Designing a minibinder against an archaeal ferredoxin

The binder covers a stretch of ferredoxin surface where loops and short helices expose hydrophobic side chains among charged ones. It has 72 residues and three helices. The structures and binding effects described here may be plausible, but all are computed and none is measured.

Target sequence: MDKKEIFSRIKGMKDAKSNHKISSADSTGSTKAKYRIRYERDLCIGVAACVMSSPKYWEMDGEGKAILKQGREVSPGIFEIEISEEDYEESFGAAKECPVNCIHIINLETGEEII

Starting binder sequence: SYEKIVKFILLLLRNGSKKERKARLKFYRKRLKDFKKLVKTTKDKKRRKIYKQNEEYVKVIIFISELYELAQ

Folding the sequences together gives this model.
Amino acid sequence: MDKKEIFSRIKGMKDAKSNHKISSADSTGSTKAKYRIRYERDLCIGVAACVMSSPKYWEMDGEGKAILKQGREVSPGIFEIEISEEDYEESFGAAKECPVNCIHIINLETGEEII
Amino acid sequence: SYEKIVKFILLLLRNGSKKERKARLKFYRKRLKDFKKLVKTTKDKKRRKIYKQNEEYVKVIIFISELYELAQ
């Protein structure tokens, strides 16, 4: 990850008009979801570790907390999205770097919470 | 871990404008209040421990941020 790109995304949270346009084919589509990202927003302390590790799936909102891009709120404050095998290592890195353990990854085949 | 906390907050401080650092400090002070309330009101012991750990992390973030501003 390029440090300049990461800080550009962080700085965008201060503008009145956030310009985090993630266009085109960021959607995973329907094929071969292997893992689930689970994000507990109420635990986020806003150090942007997730954005630095995985800008594909993470951005910062204007409040200072992380957004799981295209995540579904499955219960109050809990957001999820399914990802394919090719995105596993990046997403594992984001979860590992989070100092407050607000990001979890579940293996969809076994149901095991990997992190 | 405290090492990751320090790593990321120093990156944010060094690369932020004064206006950005001020806004983040305000955010962290709000987060501290949020976690203190969660520690007081959460009945589940496991969750309360998590909130308490996060409270301690935010205290360190605020301390480092305030020290950084004094050095400017």

Each design makes one or more swaps in the current lead, initially the starting binder, and is compared with it. Residues belong to the binder unless labelled as the target's.

The first design makes the swap p.Phe35Lys in helix 2, where phenylalanine rests against target Leu43 and Ile45. Predicted affinity for this variant goes down sharply. No reliable bound arrangement emerges, probably because a charged side chain is a poor cover for hydrophobic ones.

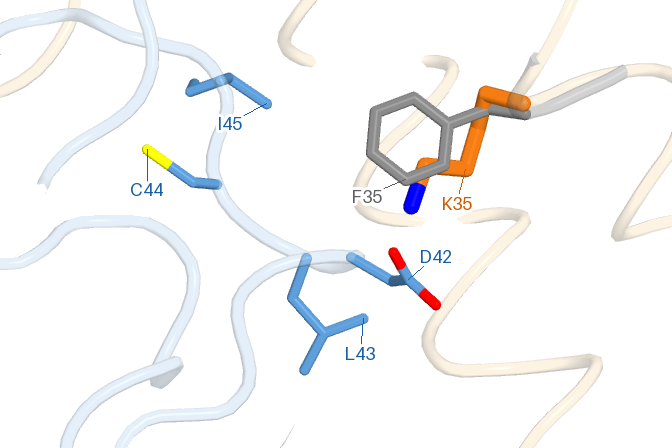
The p.Phe35Lys variant on the earlier pose near target Leu43 and Ile45, with the old side chain gray, the new one orange and target residues blue. Only one of the repeated predictions is pictured each time, with dashes for its possible hydrogen bonds; the text counts only contacts that most of the models share.

Next come p.Lys4His and p.Leu12Met in helix 1. Lys4 hydrogen-bonds to the backbone of target Lys96 and touches target Glu97, while Leu12 meets target Ile10 and Val47. Against the target, this variant is predicted to perform worse than the current lead. His4 keeps only target Glu97 and Met12 only target Val47, so either swap could be responsible.

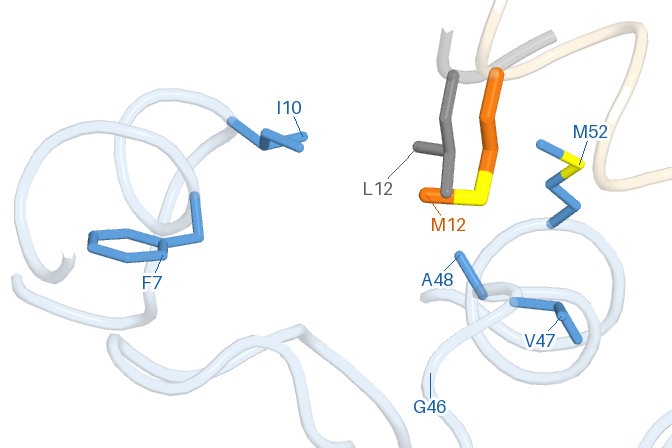
The p.Leu12Met swap with target Ile10 and Val47.

In helix 2, p.Phe27Arg replaces a ring lying against target Ile45, Glu63, Gly64 and Lys65. Should this swap be made, recognition of the target is expected to deteriorate greatly. The binder's placement becomes uncertain. Arginine could in principle pair with the glutamate, but it may sit badly beside the lysine and isoleucine.

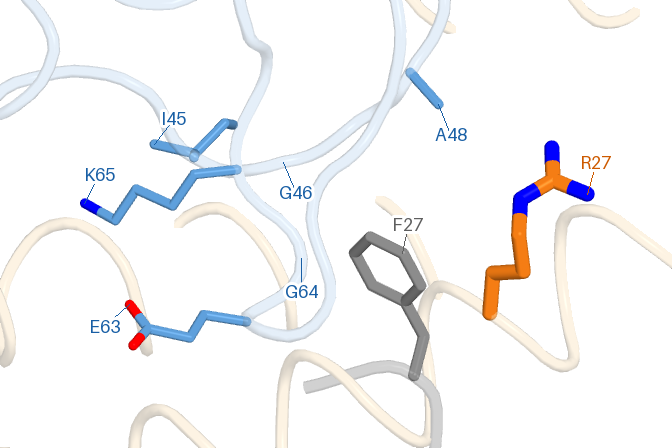
The p.Phe27Arg swap with target Ile45 and Glu63 to Lys65.

The neighbouring swap, p.Tyr28Arg, changes a residue that only grazes target Ile45 and Gly46. With it in place, the target is predicted to be engaged far worse than by the current lead. No dependable complex results. Such light contacts hardly explain this, though the tyrosine may also support the binder's own fold.

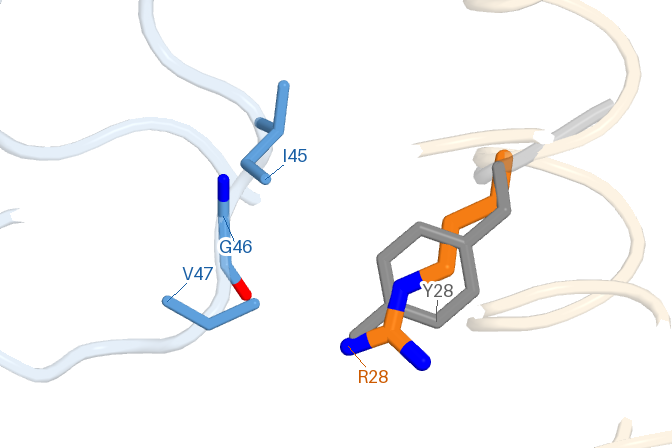
The p.Tyr28Arg variant on the earlier pose, with target Ile45 to Val47.

Back in helix 1, p.Ile5Tyr accompanies p.Leu11Ile. Ile5 touches target Pro99, and Leu11 touches target Phe7 and Met52. In a word, the prediction is worse. Tyr5 adds target Val47, but Ile11 has no lasting contact, and the Lys4 backbone bond and the salt bridge from Lys7 to target Glu97 disappear. Lys4 takes over that bridge, apparently without making up the loss.

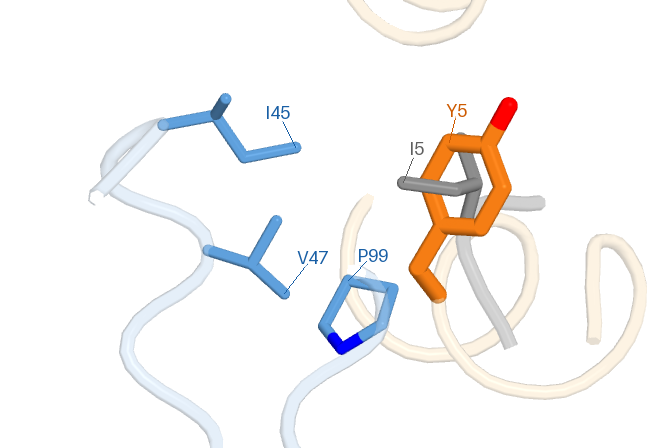
The p.Ile5Tyr swap with target Val47 and Pro99.

Another design pairs p.Leu11Glu with p.Lys30Trp. Leu11 lies against target Phe7 and Met52, whereas Lys30 in helix 2 has no regular partner on the target. Predicted affinity goes down. Glu11 retains only target Met52, and Trp30 finds nothing. A carboxylate probably suits this oily patch poorly, although its effect is not isolated.

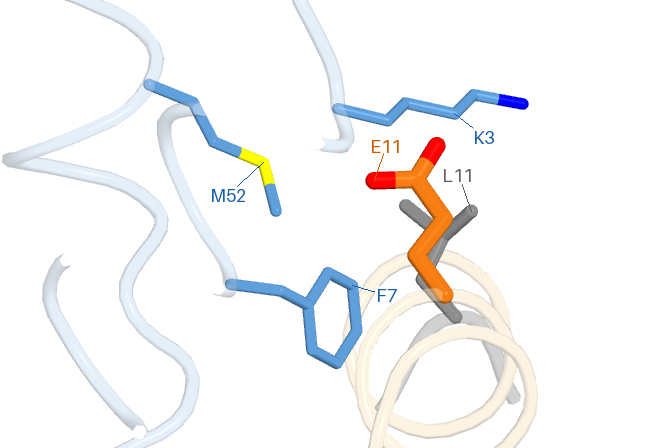
The p.Leu11Glu swap with target Phe7 and Met52.

The swap p.Leu11Ile returns with p.Phe27Met, altering the leucine beside target Phe7 and Met52 and the ring over target Ile45 and Glu63 to Lys65. This variant is predicted to perform far worse than the current lead. Its position on the target is unresolved. Both swaps preserve hydrophobicity, so shape may be the difficulty.

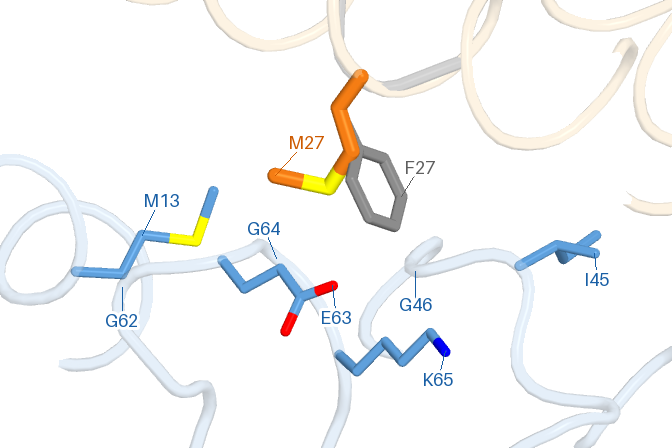
The p.Phe27Met swap on the earlier pose, with target Ile45 and Glu63 to Lys65.

The next design combines p.Arg24Met with p.Asn54Trp. Arg24 in helix 2 brushes target Ile10 and Met13, while Asn54 in helix 3 hydrogen-bonds to the backbone of target Leu43 and touches target Val100. Should both be made, recognition is expected to deteriorate severely. No convincing complex forms. Tryptophan may be too bulky where a small amide meets the backbone, though Met24 could contribute.

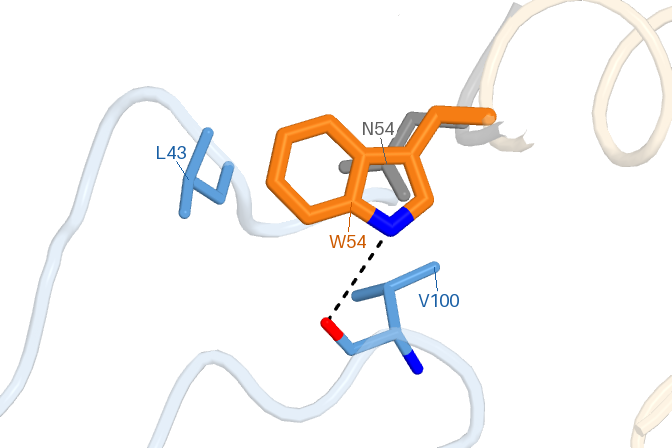
The p.Asn54Trp swap with target Leu43 and Val100.

The pair p.Phe27Tyr and p.Ile50Phe changes the ring beside target Ile45 and Glu63 to Lys65, and a helix 3 residue touching target Leu43. With these in place, modelled engagement is much worse than the current lead's. The docking is unreliable. Both side chains grow, so crowding at either site is possible.

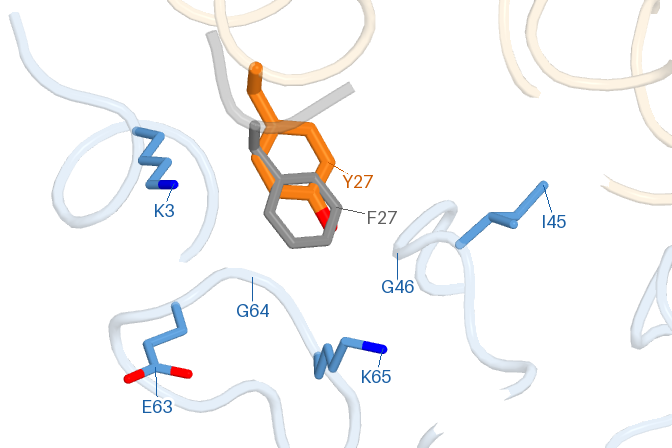
The p.Phe27Tyr swap with target Ile45 and Glu63 to Lys65.

Then p.Phe27Val replaces the same ring, alongside p.Val60Phe at a helix 3 position with no persistent target contact. The prediction, put briefly, is much worse. The binder has no well-defined placement. Valine may be too short to reach the target and is a weak helix former, while Phe60 could disturb the binder itself.

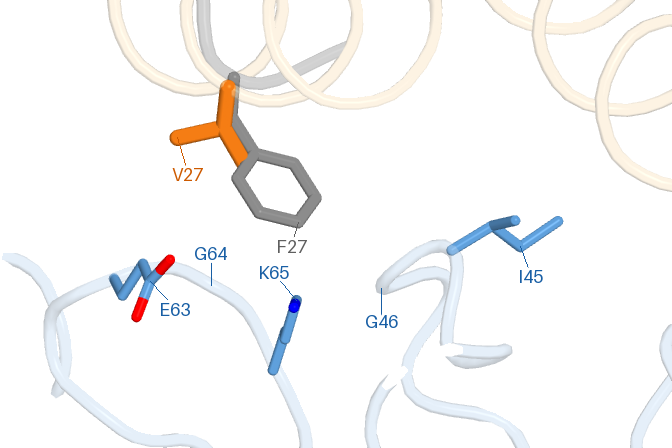
The p.Phe27Val swap on the earlier pose, with target Ile45 and Glu63 to Lys65.

The single swap p.Leu12Ile moves a branch in the side chain touching target Ile10 and Val47. Predicted affinity goes up, and this design becomes the current lead. Ile12 keeps target Val47 and trades target Ile10 for Phe7. Phe8 now reaches target Glu97, and Arg31 gains target Ile45 and a hydrogen bond to the backbone of target Glu63, while Phe27 loses some packing. The new shape seems to reseat the binder a little.

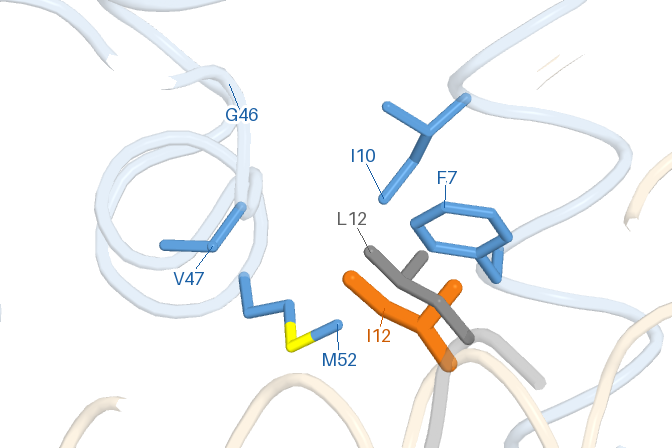
The p.Leu12Ile swap with target Phe7, Ile10 and Val47.

On this lead, p.Lys4Glu is combined with p.Tyr51Phe. Lys4 bonds to the backbone of target Lys96 and touches target Pro99, while Tyr51 in helix 3 leans on target Leu43. The variant is predicted to perform far worse than the current lead. No trustworthy arrangement is found. Glutamate cannot donate lysine's hydrogen bond and may repel target Glu97, but the missing tyrosine hydroxyl could matter too.

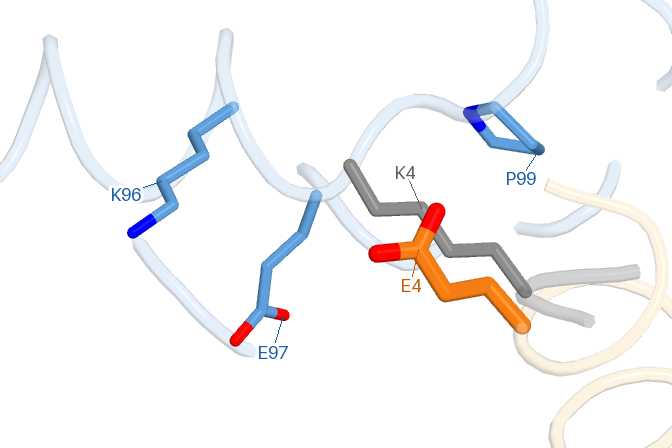
The p.Lys4Glu swap with target Lys96, Glu97 and Pro99.

The swaps p.Ile12Glu and p.Arg47Gln change the residue against target Phe7 and Val47 and the helix 3 residue that forms a salt bridge with target Glu40. Should they be made, recognition is expected to deteriorate greatly. Glu12 merely skims target Gly46, and Gln47 skims target Leu43. Losing hydrophobic packing and a charge pair together probably accounts for this.

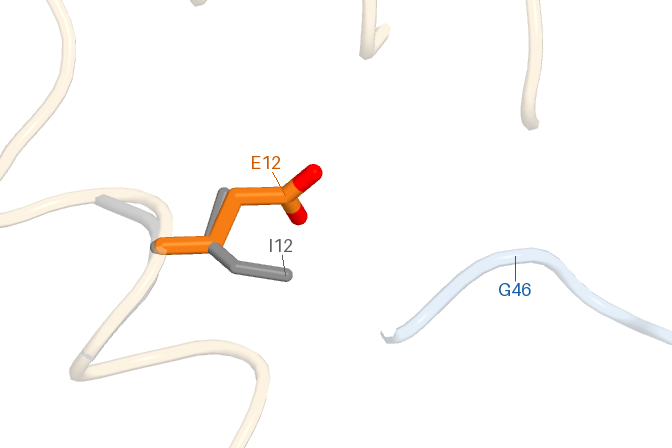
The p.Ile12Glu swap near target Gly46, with the old binder laid onto the new pose.

In helix 1, p.Phe8Lys replaces a ring nestled among target Val47, Ala49, Met52 and Glu97. With it in place, the target is predicted to be engaged far worse than by the current lead. The complex is poorly defined. Any attraction to the glutamate seems insufficient to replace a ring in this mostly nonpolar hollow.

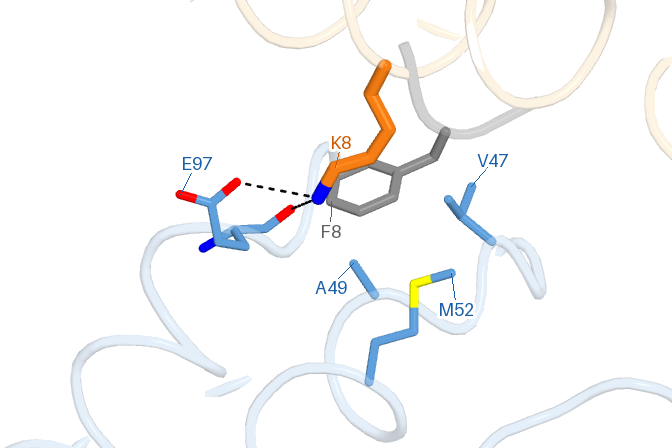
The p.Phe8Lys swap with target Val47, Ala49, Met52 and Glu97.

Now p.Phe27Met is made alone, at a ring that in this lead touches target Gly62, Glu63 and Gly64. In short, the prediction is far worse. No settled binding position emerges, suggesting that in this setting flexible methionine cannot supply the ring's support.

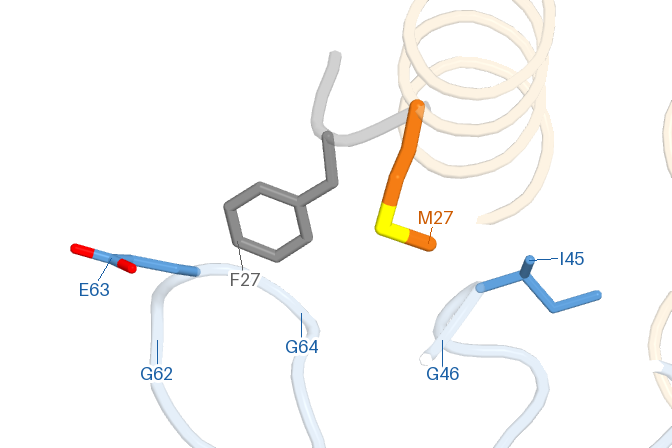
The p.Phe27Met swap with target Gly62 to Gly64.

Helix 2 next receives p.Arg24Tyr and p.Phe35Tyr. In this lead, Arg24 touches target Phe7 and Phe35 touches target Ile45. Predicted affinity stays about the same, and the lead is unchanged. Tyr24 meets target Met13, while Tyr35 keeps target Ile45 and hydrogen-bonds to the backbone of target Asp42 and Cys44. Retaining the ring may preserve the packing, but the added bonds bring the pair no evident gain.

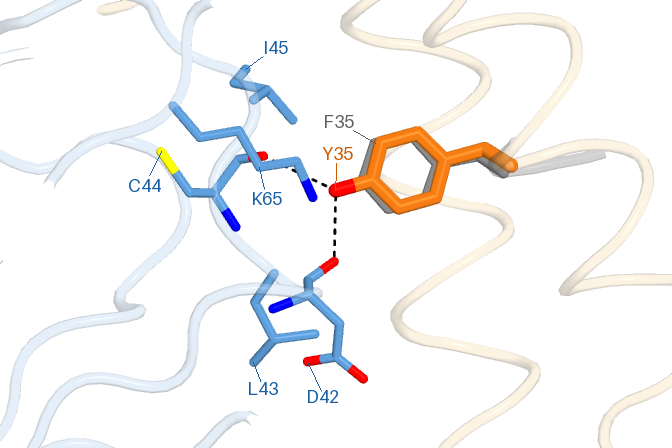
The p.Phe35Tyr swap with target Asp42 to Ile45.

Another design joins p.Phe8Tyr to p.Ile50Leu. Phe8 sits among target Val47, Ala49, Met52 and Glu97, and Ile50 touches target Leu43. This variant is predicted to perform better than the current lead and replaces it. Tyr8 keeps the ring's contacts and adds a hydrogen bond to target Glu97, while Leu50 still meets target Leu43. The hydroxyl is an appealing explanation, but leucine also favors helices, and neither swap is tested alone.

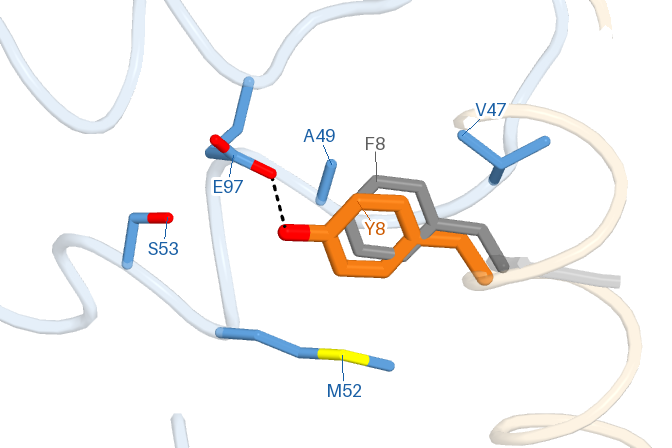
The p.Phe8Tyr swap with target Val47, Ala49, Met52 and Glu97.

Histidines enter through p.Phe27His and p.Tyr51His. Phe27 now lies against target Gly62 and Glu63, while Tyr51 touches target Asp42 and Leu43 and hydrogen-bonds to the aspartate. Should both be made, recognition is expected to deteriorate. His27 bonds to the backbone of target Gly62 and touches target Glu63 and Gly64, but His51 scarcely reaches its neighbours. Its shorter reach may outweigh the new bond.

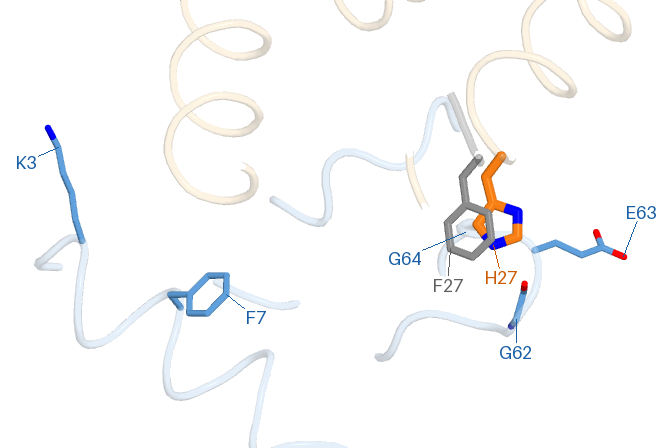
The p.Phe27His swap with target Gly62 to Gly64.

The swaps p.Arg24Tyr and p.Phe27Met are then combined, replacing the arginine against target Phe7 and the ring against target Gly62 and Glu63. With both in place, the target is predicted to be engaged better than by the current lead, and both are kept. Met27 touches target Glu63 and Gly64, Tyr24 has no lasting target contact, and Leu11 loses target Met52. These contacts do not explain the gain. Since methionine alone fared badly in an earlier lead, its value seems to depend on Tyr24, on Tyr8 and Leu50, or on their combination.

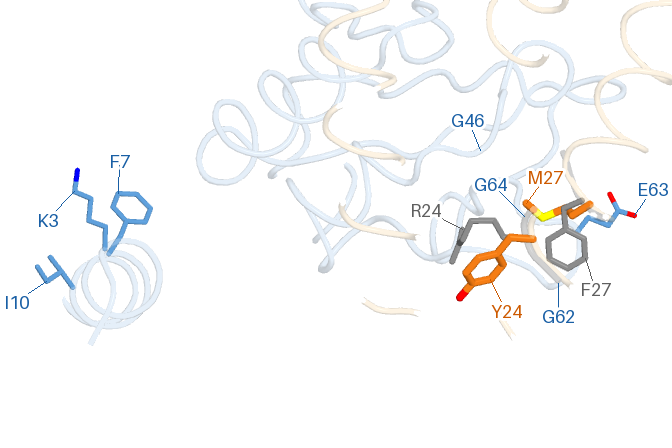
The p.Phe27Met and p.Arg24Tyr swaps with target Phe7 and Gly62 to Gly64.

This last design is the best overall, carrying p.Phe8Tyr, p.Leu12Ile, p.Arg24Tyr, p.Phe27Met and p.Ile50Leu. It is predicted to bind far better than the starting binder, with a confidently modelled interface.

Final binder sequence: SYEKIVKYILLILRNGSKKERKAYLKMYRKRLKDFKKLVKTTKDKKRRKLYKQNEEYVKVIIFISELYELAQ

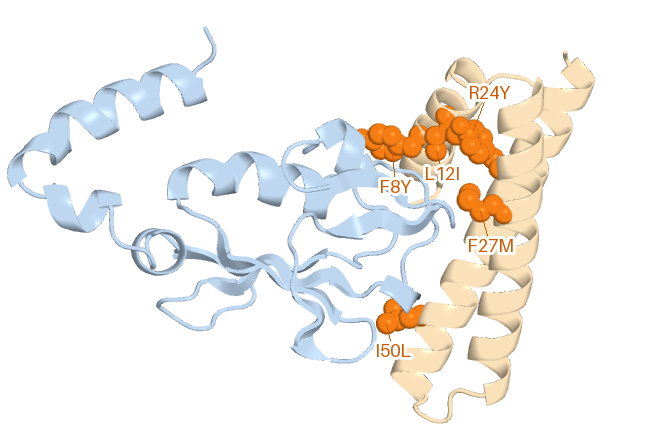
The final complex, with the target pale blue, the binder pale orange and the changed side chains as orange spheres.

For this target, the predictions favor close hydrophobic cover of target Leu43, Ile45 and Val47. That means an aromatic ring at position 8, with tyrosine also able to bond to target Glu97, isoleucine at 12, a ring at 35 and an aliphatic side chain at 50. Around this core they favor keeping Lys4 and Lys7 near target Glu97, Arg47 and Tyr51 near target Glu40 and Asp42, and Tyr28, Arg31 and Asn54 against the target's loop backbone, though few of these are tested singly.

They disfavor charged replacements at 8, 27, 28 and 35 and, on evidence from paired swaps, acids at 4, 11 and 12 and large rings at 50 and 54. Position 27 depends most visibly on context: the predictions favor phenylalanine there in the earlier leads, and methionine only in the company of Tyr8, Tyr24 and Leu50.